A helical minibinder for a thioredoxin domain-containing protein from Purpureocillium

The target is a thioredoxin domain-containing protein from Purpureocillium, and the sequence used may be one domain of it: MAFRVSLRRIASSRPAAAAARNFHATSRAWVKVGDEVPTVELLENSPGNKVNLADEFKAANGYIVGVPGAFTGTCSSKHVPSYINHPNLKKAGQIFVVSVNDPFVMKAWSEQLDPAGETGIRFLADPAAELAKALDVGFDGTAIFGNVRSQRYALKVEDGKITETHIEPDGTGADVSMAEKVLG
The binder is a minibinder of 68 residues, and the working design at the outset is: DPAWMRDILRAFDRSYEQAIQQARRSRGGGADRREAVRALRRENRLNRRLLVRAMREYAREQRRARAQ
The structures and the effects of every swap described here were computed from modelled interfaces, not measured by experiment.

The first variant carries E57R, a swap in the binder's second helix, and it is predicted to bind worse than the starting design. The change replaces a negative side chain with a longer, positive one. Neither version settles into a pose that can be trusted, so there are no reliable contacts to explain the loss. Glu57 stays.

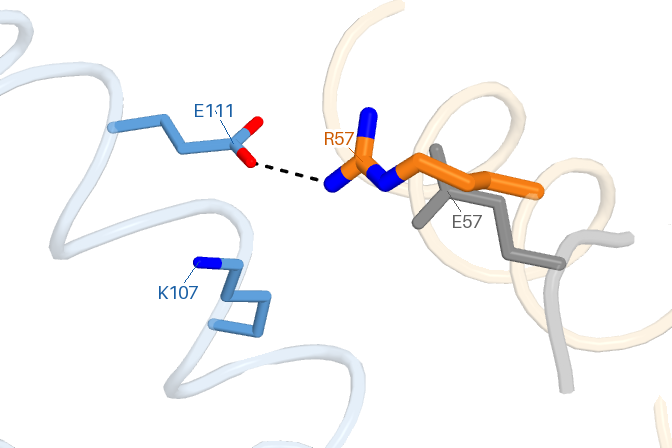
E57R on the binder, with the old side chain in gray, the new one in orange and the target's Lys107 and Glu111 in blue. Dashes in these pictures mark polar contacts in a single prediction; only those that persist from model to model count as bonds in the text.

Next come two swaps in the binder's first helix, M5Q and Q18L. Together they are predicted to bind better, and both enter the working design. The model now has a dependable pose, in which the new Leu18 rests against Phe145 of the target while Gln5 has no lasting contact with it. A nonpolar side chain in place of a polar one probably suits the aromatic ring of Phe145. Still, the swaps were made together, so the gain cannot be assigned to Leu18 alone.

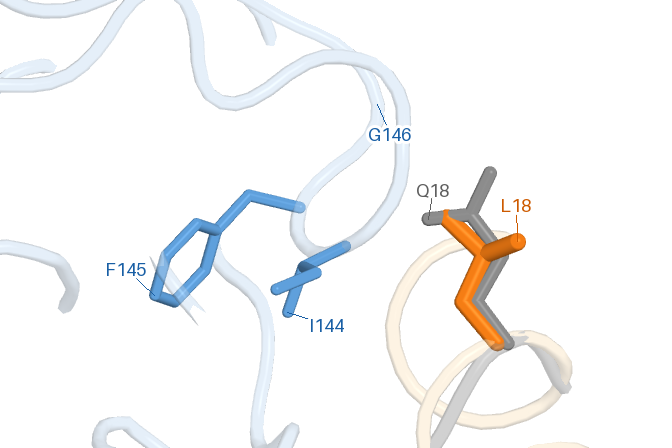
Q18L on the binder, near the target's Ile144, Phe145 and Gly146, with the old binder laid onto the new pose.

S15E places a larger, negatively charged side chain in the first helix, and predicted binding is much weaker. Ser15 had no steady contact with the target, so no valuable interaction is given up. What disappears is the trusted pose as a whole. One possible reason is that a charge fits poorly this close to nonpolar target residues such as Phe145. The working design keeps Ser15.

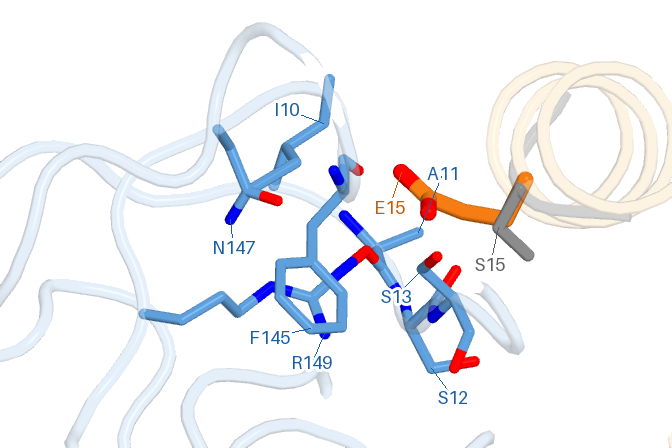
S15E on the binder, near the target's Phe145 and Asn147, with the variant laid onto the earlier design's pose.

The following variant has W4S, near the start of the first helix, and it is predicted to bind worse. In the working design, the broad aromatic side chain of Trp4 lies against the target's Phe104. Serine is small and polar, and with it the model no longer gives a reliable pose. The likely cost is the nonpolar surface that Trp4 offered to the phenylalanine. Trp4 is retained.

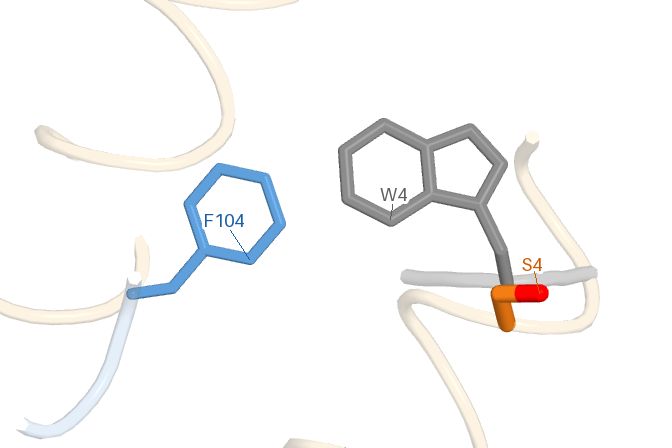
W4S on the binder, beside the target's Phe104.

A11P in the first helix and N47D in the second are tested as a pair, and the pair is expected to hurt badly. Before the change, Ala11 had no steady contact, while Asn47 both touched the target's Phe71 and hydrogen-bonded to its Gln112. Afterward no trustworthy pose remains. Proline tends to break a helix, which may be enough to cause this, but Asn47 also gives up its amide for a negative charge. The pair does not show which swap does the damage, and neither is adopted.

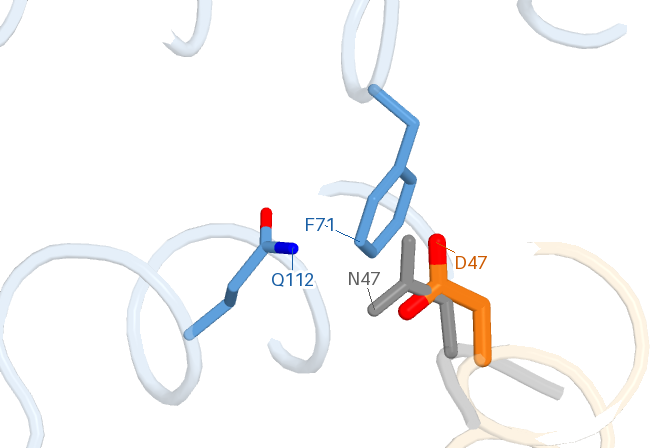
N47D on the binder, near the target's Phe71 and Gln112, with the variant laid onto the earlier design's pose.

With L50I, in the middle of the second helix, predicted binding is weaker. Leu50 sits against Ala108 and Gln112 of the target, and after the swap that placement is no longer modelled with confidence. Leucine and isoleucine are equally nonpolar and have the same number of carbons, so the difference probably lies in shape, since isoleucine branches closer to the backbone. Leu50 remains.

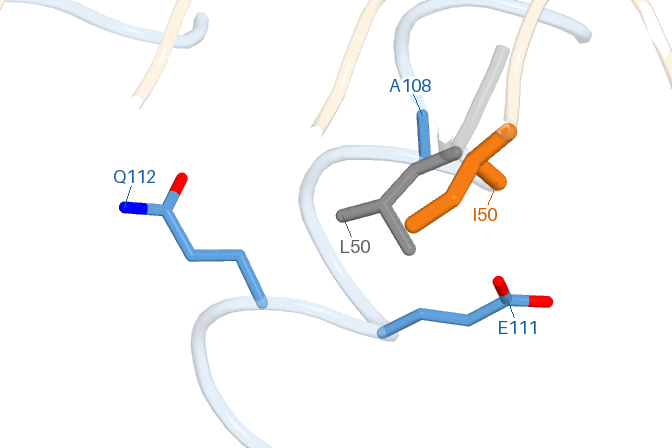
L50I on the binder, near the target's Ala108, Glu111 and Gln112.

A54V, one helical turn further along, adds two methyl groups to a small side chain. This variant is predicted to bind far better, and Val54 joins the working design. Ala54 reached only the target's Lys107. Val54 still meets Lys107 and also touches Phe104 and Ala108. The added nonpolar surface, facing a phenylalanine and an alanine, is the probable source of the gain, and here a single swap accounts for all of it.

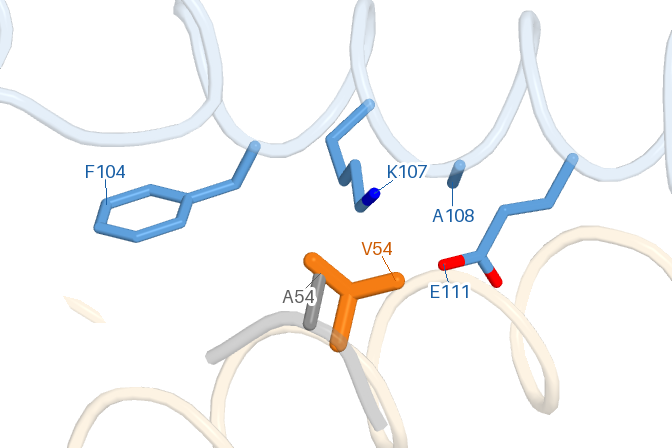
A54V on the binder, near the target's Phe104, Lys107, Ala108 and Glu111.

Three swaps are then combined: I8V in the first helix, R27G in the loop between the helices, and L50A in the second helix. The combination is predicted to bind worse. Val8 keeps the contact with the target's Asp102 but loses the one that Ile8 made with Phe104. Ala50 only grazes Ala108 and no longer reaches Gln112. Residue 27 has no steady contact in either form. Lost nonpolar surface at positions 8 and 50 may explain the result, though the shares cannot be separated. The working design is unchanged.

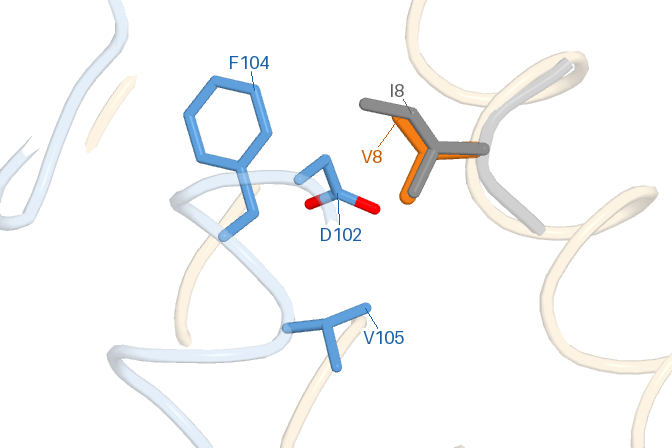
I8V on the binder, near the target's Asp102, Phe104 and Val105.

V54L returns to position 54 with a side chain one carbon larger. Predicted binding is much weaker. Leu54 still touches Lys107 and Ala108 of the target but loses Phe104. Elsewhere the binder's Tyr16 gains Phe71 and its Leu50 gains Glu111, and these additions do not make up for the loss. Valine's size and shape seem to fit here in a way that leucine's do not. Val54 is kept.

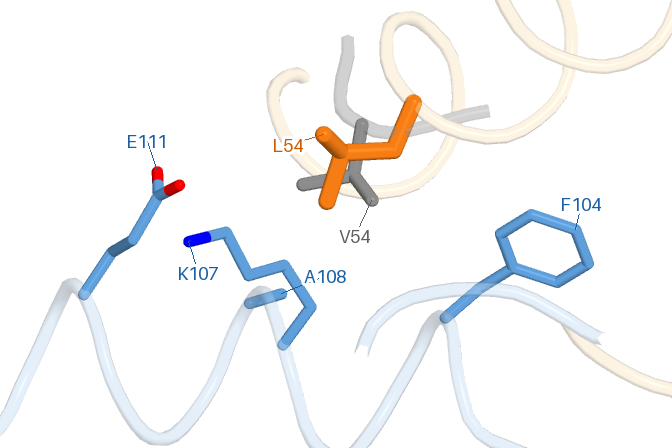
V54L on the binder, near the target's Phe104, Lys107, Ala108 and Glu111.

W4Y keeps an aromatic ring at position 4, makes it smaller and adds a hydroxyl. By itself, the swap is predicted to bind worse. The contacts would not suggest this, because Tyr4 still lies against the target's Phe104 and gains Pro47. Tryptophan's larger nonpolar surface may count for more, but the listed contacts do not settle the matter. Trp4 stays for now.

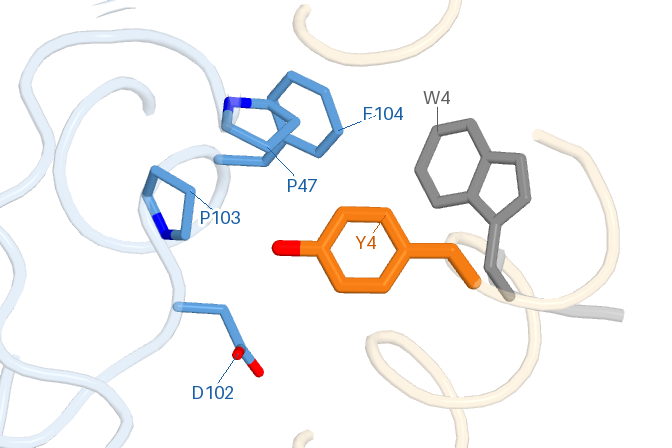
W4Y on the binder, near the target's Pro47, Asp102, Pro103 and Phe104.

Y58P, toward the end of the second helix, is expected to hurt severely. Tyr58 touches Ser46, Pro47 and Phe104 of the target, and with proline no reliable pose is left. The swap removes an aromatic side chain and also puts a helix-breaking residue into a helix, so it cannot tell how much the ring itself matters. The working design keeps Tyr58.

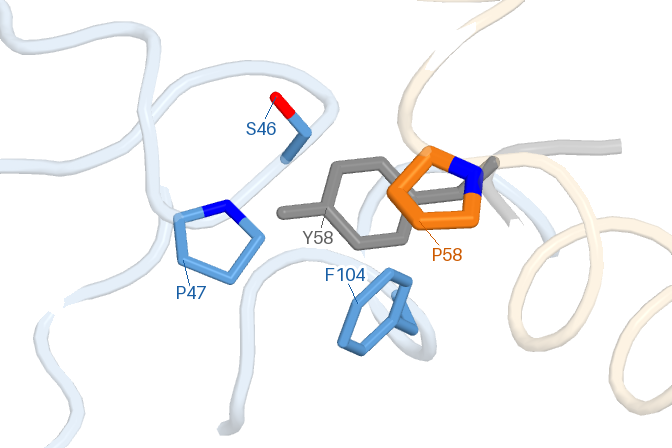
Y58P on the binder, near the target's Ser46, Pro47 and Phe104.

S15E appears again, now with A19Q in the same helix and R27G in the loop. The trio is predicted to bind far worse. In the current pose Ser15 lightly touches Ile144 and Phe145 of the target, while Ala19 and Arg27 have no steady contact. None of the new residues can be placed with confidence. S15E was also strongly unfavorable alone in an earlier working design, which makes its charge a reasonable suspect, but the other two swaps may contribute. All three are left out.

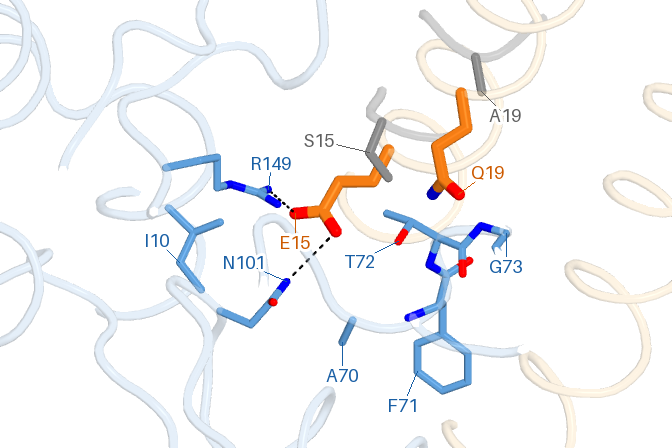
S15E and A19Q on the binder, near the target's Phe71, Thr72 and Arg149.

W4Y and I8V also return, this time together and joined by N44H in the second helix. This variant is predicted to bind better, and all three swaps enter the working design. Tyr4 touches Pro47, Asp102 and Phe104 of the target and forms a hydrogen bond to Asp102. Val8 keeps Asp102 but not Phe104, His44 has no steady contact, and the binder's Tyr58 loses Pro47. The new hydrogen bond is a plausible benefit. Because W4Y alone was unfavorable, the gain seems to depend on the combination, and no single swap can be credited.

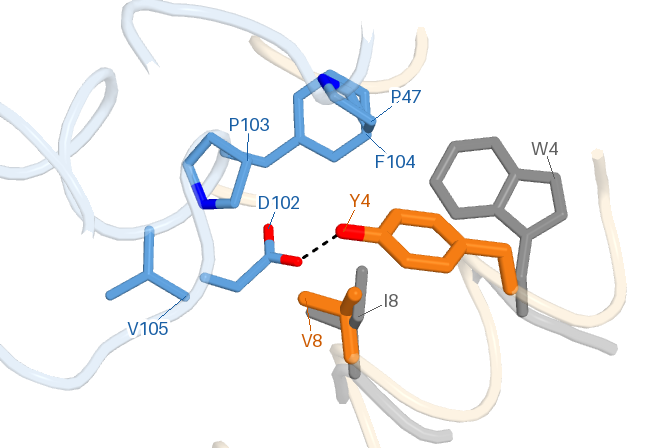
W4Y and I8V on the binder, near the target's Pro47, Asp102, Phe104 and Val105.

Another trio combines L18G in the first helix with N47R and V54Y in the second, and predicted binding is much weaker. The residues replaced all had contacts: Leu18 with Ala143, Ile144 and Phe145 of the target, Asn47 with Phe71 and Gln112, and Val54 with Phe104, Lys107 and Ala108. No dependable pose survives. Glycine has no side chain to cover the nonpolar patch, and arginine and tyrosine are much bulkier than what they replace. The individual effects remain unknown, and the working design stands.

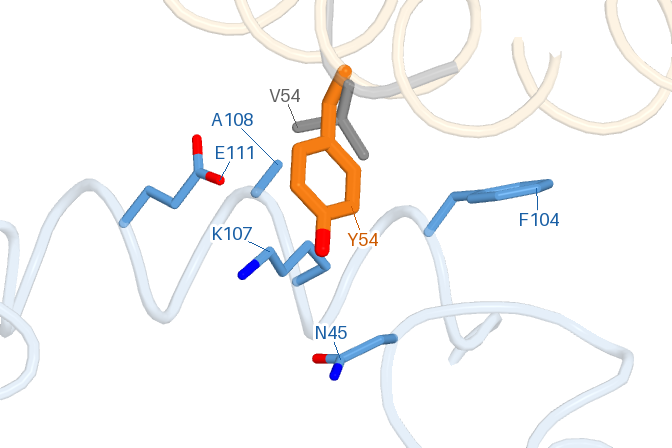
V54Y on the binder, near the target's Phe104, Lys107 and Ala108, with the variant laid onto the earlier design's pose.

The last variant joins Y4Q and R10A in the first helix with L50A in the second, and it is predicted to bind far worse. Gln4 has no steady contact, so the touches on Pro47, Asp102 and Phe104 and the hydrogen bond to Asp102 are all gone. Ala50 barely reaches Ala108. Residue 10 makes no steady contact before or after. A new salt bridge between the binder's Arg53 and the target's Glu111 does not compensate. Loss of the aromatic ring and of leucine's bulk probably both matter, though they are not tested apart.

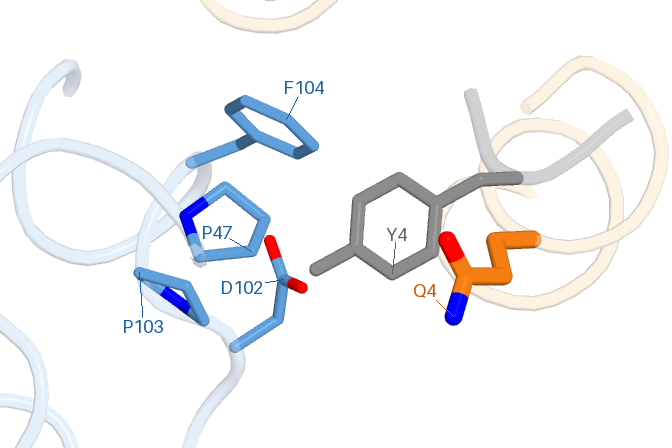
Y4Q on the binder, near the target's Pro47, Asp102, Pro103 and Phe104.

The best design overall is therefore the one carrying M5Q, Q18L, A54V, W4Y, I8V and N44H, predicted to bind far better than the starting design: DPAYQRDVLRAFDRSYELAIQQARRSRGGGADRREAVRALRREHRLNRRLLVRVMREYAREQRRARAQ

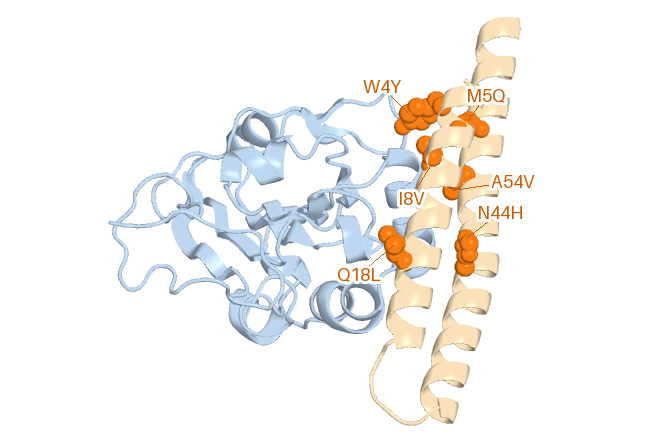
The whole final complex, with the target in pale blue, the binder in pale orange and the side chains that differ from the start as orange spheres.

For this target, the predictions favor two helices that present mostly nonpolar side chains to Phe71, Phe104, Ala108 and the stretch from Ala143 to Phe145. Position 54 gives the clearest lesson: valine is preferred, alanine covers too little and leucine loses Phe104. Position 50 favors leucine, since isoleucine alone is unfavorable and alanine appears only in losing combinations. Position 4 calls for an aromatic residue. Tryptophan serves in the earlier designs, and tyrosine, with its hydrogen bond to Asp102, pays off only alongside I8V and N44H. Leucine at 18 suits the patch around Phe145, although its benefit was never isolated. Asn47 combines a contact on Phe71 with a hydrogen bond to Gln112, and both variants that replace it fail, each with other swaps present. Phe12, Leu51 and Met55 also touch the target in the final model, but they were never varied. The predictions advise against a negative charge at position 15, a positive one at position 57, and proline within the second helix at position 58.